Interviewer: The target is a putative PIN-family toxin component of a toxin-antitoxin system from Cyanophyceae: MRLVLDTNVLLAAFLSRGACHDLLEHAQQHHQIVLSAFILEEFSSKLAGKFRVPGPVIDSATQLLTATAELVVPVPLAAPVCRDPDDDWILATALAGACGCLVTGDKDLLAIEEHAGCRILAPAAFWRFEADQSEGR

The starting minibinder is: QSMLEEMEEAFEEFEKEFKDKPKAVELAKRLYEDMKEYFKSNPDEDPEQRKQYFLLGKRIMKLLSKFAKKQ

Here is the predicted structure of the unmutated complex.
Amino acid sequence: MRLVLDTNVLLAAFLSRGACHDLLEHAQQHHQIVLSAFILEEFSSKLAGKFRVPGPVIDSATQLLTATAELVVPVPLAAPVCRDPDDDWILATALAGACGCLVTGDKDLLAIEEHAGCRILAPAAFWRFEADQSEGR
Amino acid sequence: QSMLEEMEEAFEEFEKEFKDKPKAVELAKRLYEDMKEYFKSNPDEDPEQRKQYFLLGKRIMKLLSKFAKKQ
């Protein structure tokens, strides 16, 4: 299936071992990860600023992501959906990619549950959703 | 030392395994060379921070390996 991993899921996947890292490895092998310039810019900006990762290492991580993901150009949502406009861009990325799901830990996004056919899931919930999709999909 | 040696070994194994996939090898080589240059240029970096950067580099190399296998 096609999916978006939100910025913080991507950050957790690169910065530690755990559920997000396992999810990224699995999605890279079995699904099509969709990204946008917005998500990549937010990812690299947070690595540089919040986590003080060296620029060359950030470049390697972003080159990996662009080599393995499909980049889409989102269109702004017709009306605001989220409290944070940056979350609307993540949602718009999922819509532009025709994604089956958006994986996030953000409670405001999770509270939406689904938007325009895209399921909004916590990382732990992805595995059950994936299993259900392979049944009669 | 041993972290850079681990990274060098990981790149050499990557290069041997994926020699027929030059884009993947170029990405892995760039990662290794950039990390090596960074650590040579920043010898006074906090040891825990240096360890975290090595672990990040190892995760990136592992993800590159899985990408190269898919090609």
């Amino acid at each position: 299936m096609r999916l978006v991993l939100d910025t913080n899921v991507l950050l957790a996947a690169f910065l530690s071992r755990g559920a997000c890292h396992d999810l990224l490895e699995h999605a890279q092998q079995h699904h099509q990860i969709v990204l946008s310039a917005f998500i990549l810019e937010e990812f690299s900006s947070k690595l540089a600023g919040k986590f003080r990762v060296p620029g060359p290492v950030i470049d390697s991580a972003t080159q990996l992501l662009t080599a393995t993901a499909e980049l889409v150009v989102p269109v702004p949502l017709a009306a605001p959906v989220c409290r944070d406009p940056d979350d609307d861009w993540i949602l718009a990325t999922a819509l532009a990619g025709a994604c089956g799901c958006l994986v996030t830990g953000d409670k405001d996004l999770l509270a939406i549950e689904e938007h325009a056919g895209c399921r909004i899931l916590a990382p732990a919930a992805f595995w059950r959703f994936e299993a259900d999709q392979s049944e009669g999909r | 030392q041993s972290m850079l040696e681990e990274m060098e070994e990981a790149f050499e194994e990557f290069e041997k395994e994926f020699k027929d996939k030059p884009k993947a090898v170029e990405l892995a080589k760039r990662l290794y060379e950039d990390m090596k240059e960074y650590f040579k240029s920043n010898p006074d970096e906090d040891p825990e921070q240096r360890k975290q950067y090595f672990l990040l580099g190892k995760r990136i190399m592992k993800l590159l390996s899985k990408f190269a296998k898919k090609q």

Where do they meet?

Designer: The binder's second and third helices cover a hydrophobic patch around target F14, V57 and L64, bordered by polar H21, E25, Q28 and Q29 and a loop carrying R52, V53 and P54. All structures and outcomes here are computed rather than measured.

Interviewer: Does L56→V reduce the binder's affinity?

Designer: No, predicted affinity seems steady. In helix 3, leucine touches target F14, V53 and V57. The shorter valine keeps V57 and trades the others for L15, apparently an even exchange. Leucine stays.

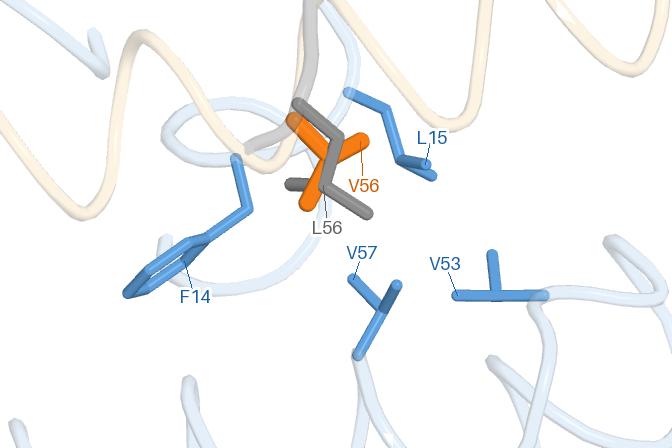
L56→V near target F14, L15, V53 and V57, with the old side chain gray, the new one orange and target residues blue. These views use one predicted model apiece and draw its polar contacts as dashes; some don't hold up in repeat predictions, and the text doesn't count them.

Interviewer: Does F54→Y gain or lose affinity?

Designer: Neither, by prediction. Neither ring makes lasting target contact from this helix 3 position, and the substitution is dropped.

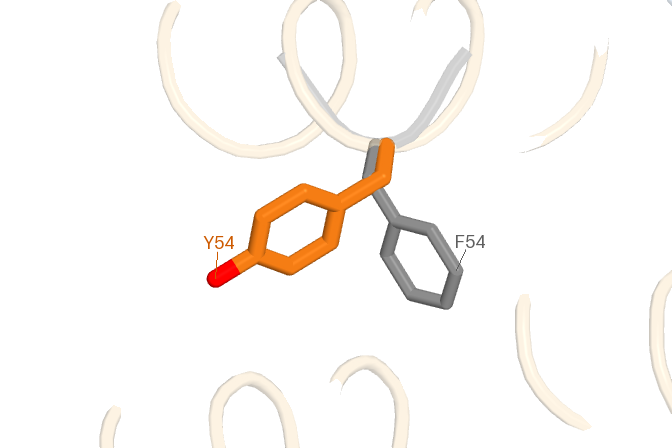
F54→Y, with no target residue near enough to draw.

Interviewer: Tighter or looser after L27→M/K62→R?

Designer: Much tighter in the prediction, making this the running best. In helix 2, leucine touches only target Q63, while flexible methionine also reaches hydrophobic L64. In helix 3, arginine preserves lysine's salt bridge to target E25. Binder R59 also picks up target R17, while binder R30 stops packing against Q63. This design alone cannot divide the credit.

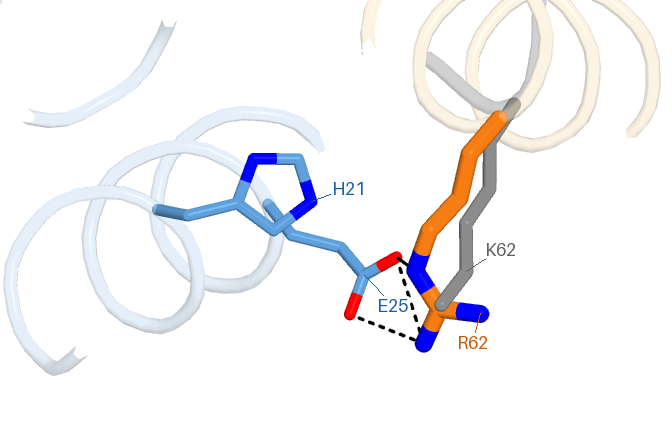
K62→R beside target H21 and E25.

Interviewer: Does L56→G/K70→E reduce affinity?

Designer: Yes, predicted affinity falls sharply, and both are discarded. No reliable bound arrangement emerges. Glycine removes the side chain covering target F14, V53 and V57 and may loosen the helix. Glutamate's side chain cannot donate lysine's hydrogen bond to the target Q28 backbone. Either could be responsible.

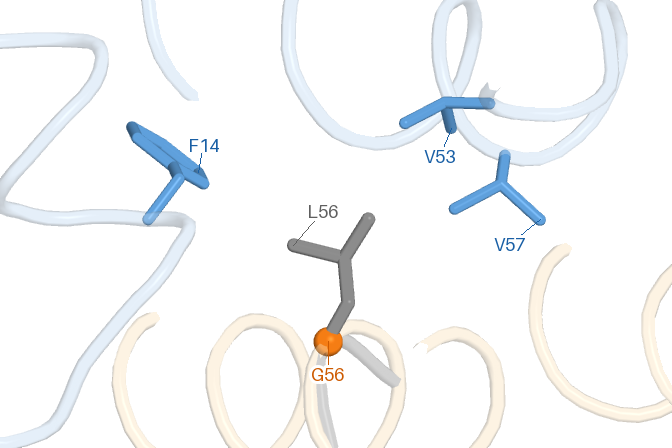
L56→G overlaid on the earlier design's pose, with target F14, V53 and V57.

Interviewer: Does M27→L gain or lose against the running best?

Designer: It loses predicted affinity. Leucine retains target Q63 but gives up L64. With R62 unchanged, this isolates a benefit from methionine, probably its longer reach. M27 stays.

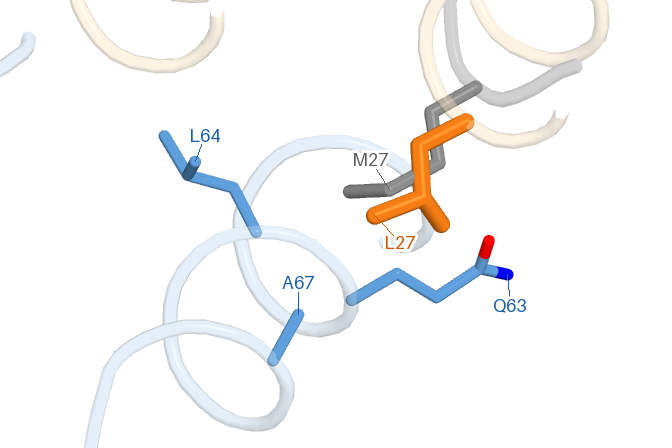
M27→L near target Q63, L64 and A67.

Interviewer: Tighter or looser after K66→S?

Designer: Tighter, as modelled, so it becomes the running best. Late in helix 3, lysine rests against target E25. Serine keeps the backbone hydrogen bond to target Q29 and adds bonds to Q28, Q29 and the E25 backbone. A short hydroxyl side chain seems to fit this polar rim better. Binder R62 also gains contact with target H21.

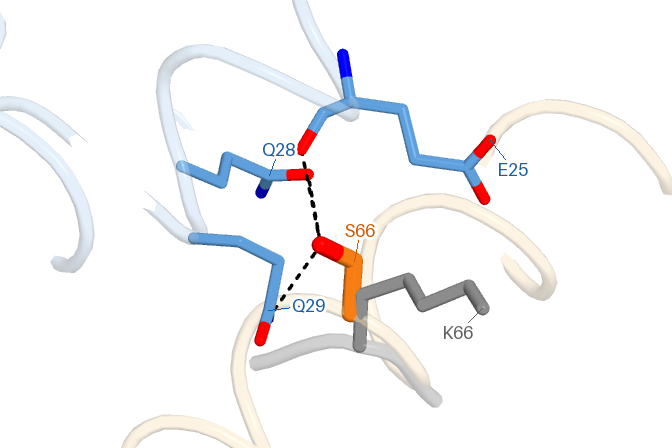
K66→S among target E25, Q28 and Q29.

Interviewer: Does Q52→L reduce affinity?

Designer: Yes, predicted affinity drops steeply, so glutamine stays. It has no persistent target contact, whereas leucine reaches from helix 3 to target L15 and F51. But binder R59 swaps its hydrogen bond from the target F14 backbone to that of S16 and nears positively charged R17. Binder M27 and L31 lose target A67 and S60, respectively. The new packing may shift the whole binder unfavorably.

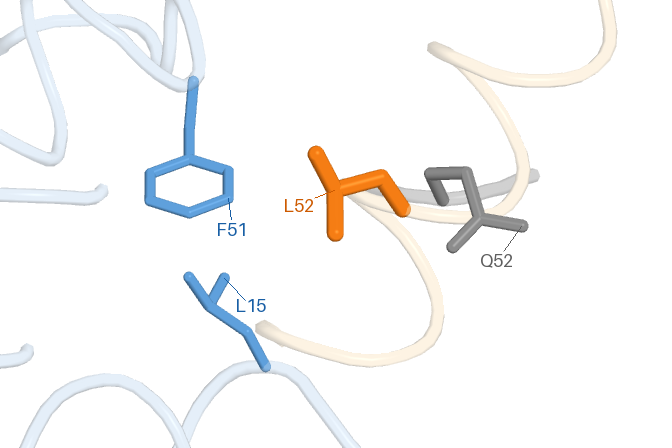
Q52→L beside target L15 and F51.

Interviewer: Is E17→K a gain or a loss?

Designer: Neither, in the prediction. This helix 1 position stays off the target with either charge, though binder Y53 loses contact with target V53. Glutamate remains.

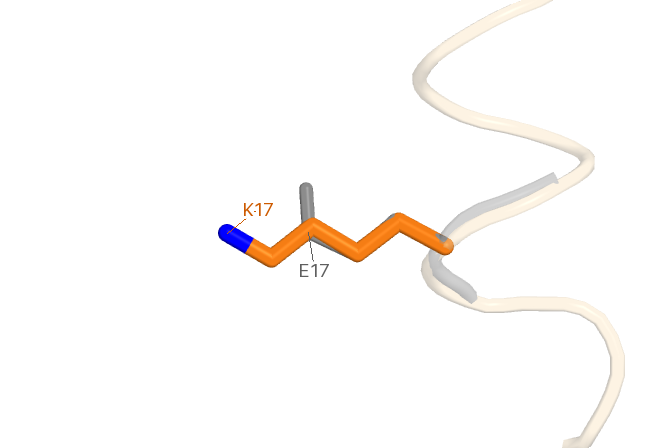
E17→K, with no target residue in drawing range.

Interviewer: Tighter or looser after R59→F/I60→L?

Designer: Far looser, as computed, and neither is kept. In helix 3, arginine donates hydrogen bonds to the target F14 and L15 backbones and lies along S16, R17 and H21. Phenylalanine touches target F14, H21 and L24 but cannot make those bonds. Leucine at 60 keeps isoleucine's contacts with target F14 and A61, which points suspicion at position 59.

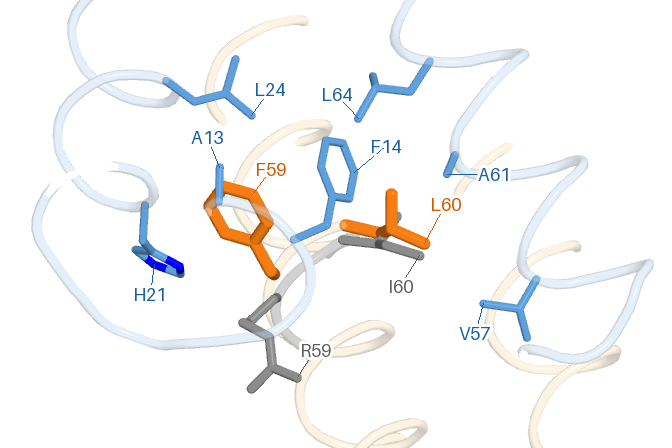
R59→F/I60→L near target F14, H21, L24 and A61.

Interviewer: Does R59→F alone reduce affinity?

Designer: Yes, the predicted loss is again large. The same hydrogen bonds vanish, and binder R62 and L63 lose contact with target H21. I infer that arginine anchors the binder to backbone carbonyls, a job hydrophobic packing cannot take over. R59 stays.

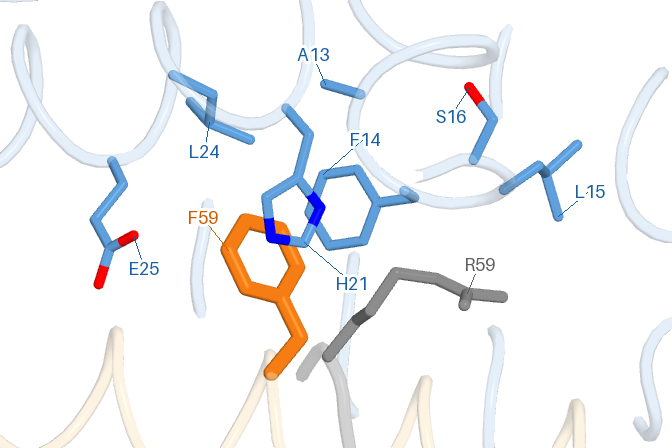
R59→F near target F14, L15, H21 and L24.

Interviewer: Does Y53→I gain or lose affinity?

Designer: It gains predicted affinity and becomes the running best. From helix 3, tyrosine packs against target R52, V53 and P54 and hydrogen-bonds to the R52 backbone. Isoleucine keeps only V53 and P54, but binder Q49 now bonds to the target F51 and R52 backbones. Removing the bulky ring may let that glutamine approach the loop.

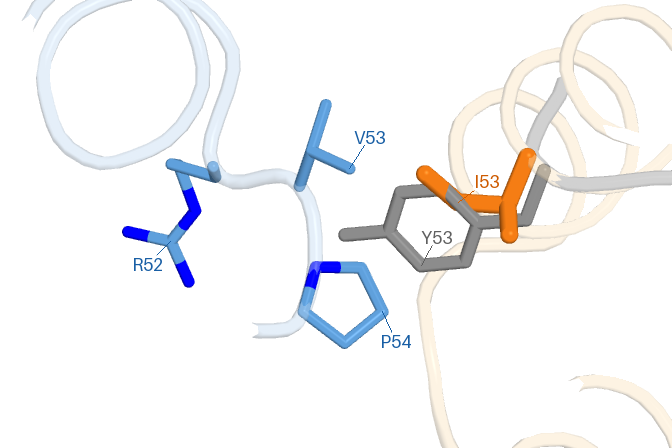
Y53→I against target R52, V53 and P54.

Interviewer: Tighter or looser after K23→E?

Designer: Neither, really, in the model. Both side chains just graze target A67 from helix 2, so charge probably matters little there. Lysine stays.

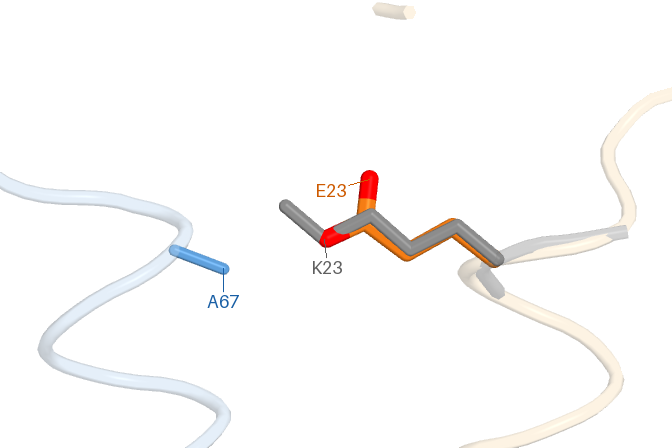
K23→E near target A67.

Interviewer: Does E15→M/L55→G reduce affinity?

Designer: No, computed affinity seems steady. These positions, in helices 1 and 3, hold no target contact before or after. Binder M27 shifts from target L64 to A67, so L64 is evidently not its only workable partner. Neither substitution is carried forward.

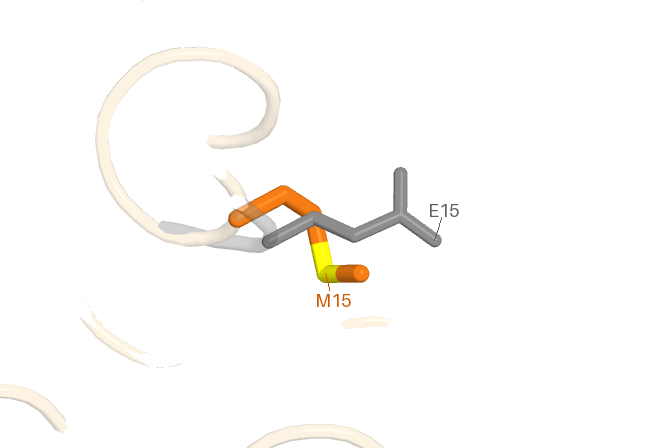
E15→M, with no target residue close enough to show.

Interviewer: Does R62→Q/L64→I gain or lose affinity?

Designer: Neither, by prediction, so the running best stands. Glutamine only brushes target R17, H21 and E25. It gives up arginine's salt bridge to E25 but also removes a positive charge near R17, and those effects may cancel. Isoleucine, like binder L64, packs against target L64. The pairing could also hide opposing effects.

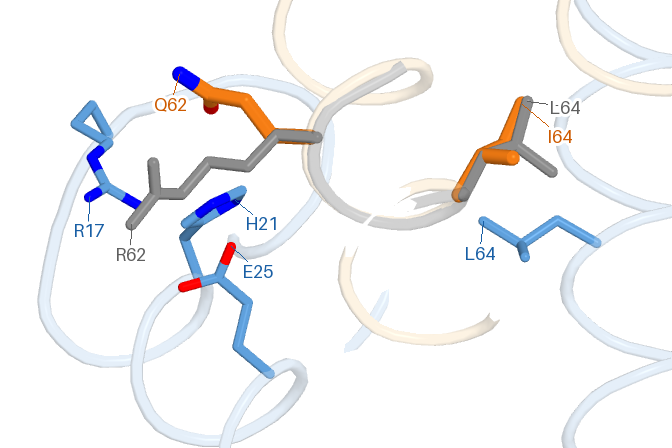
R62→Q/L64→I near target R17, H21, E25 and L64.

Interviewer: Tighter or looser after M3→A?

Designer: Neither, as modelled. Both residues sit in helix 1, clear of the target. Binder R30 gains a hydrogen bond to target Q63 without evident benefit, and methionine remains.

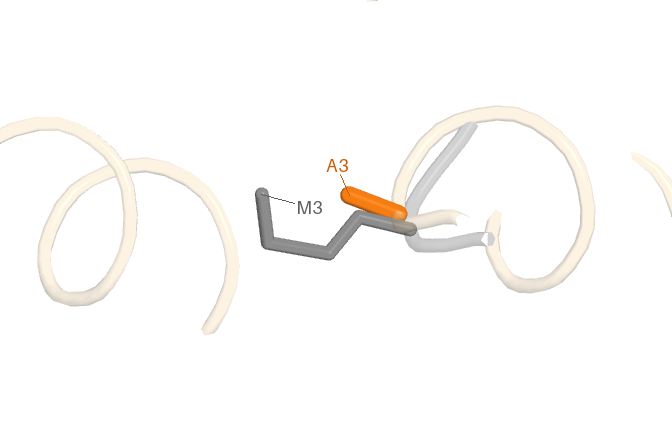
M3→A, with no target residue nearby to draw.

Interviewer: Does K58→Y reduce affinity?

Designer: Yes, predicted affinity falls sharply, so lysine stays. The variant has no convincing placement on the target. K58, in helix 3, makes no sustained target contact, so the contacts leave this unexplained.

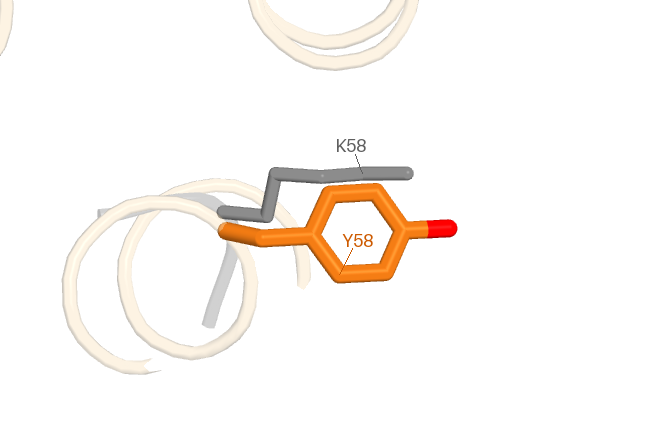
K58→Y, with no target residue within drawing distance.

Interviewer: Which design is best overall?

Designer: The one carrying L27→M/Y53→I/K62→R/K66→S, predicted to bind far better than the start, with a confidently modelled interface: QSMLEEMEEAFEEFEKEFKDKPKAVEMAKRLYEDMKEYFKSNPDEDPEQRKQIFLLGKRIMRLLSSFAKKQ

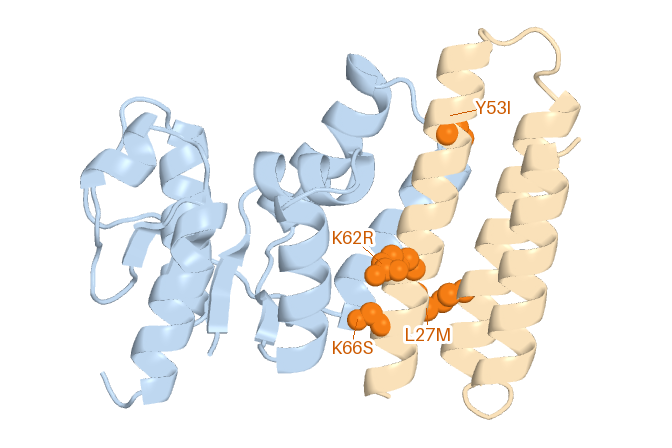
The final complex, with the target pale blue, the binder pale orange and side chains that differ from the start as orange spheres.

Interviewer: What does this target want from a binder?

Designer: The predictions favor hydrophobic side chains at binder positions 56, 60, 63, 64 and 67, covering the patch around target F14, V57 and L64, with methionine preferred to leucine at 27. Around that core, they favor arginine at 59 for the target F14 and L15 backbones, serine at 66 for target Q28 and Q29, and isoleucine at 53, with binder Q49 bonding to the adjacent target loop. Arginine at 62 pairs with target E25 but appears replaceable.

They argue against phenylalanine at 59, leucine at 52, tyrosine at 58, and glycine at 56 combined with glutamate at 70. At this site, extra hydrophobic contact seems to help only when the polar anchors stay in place.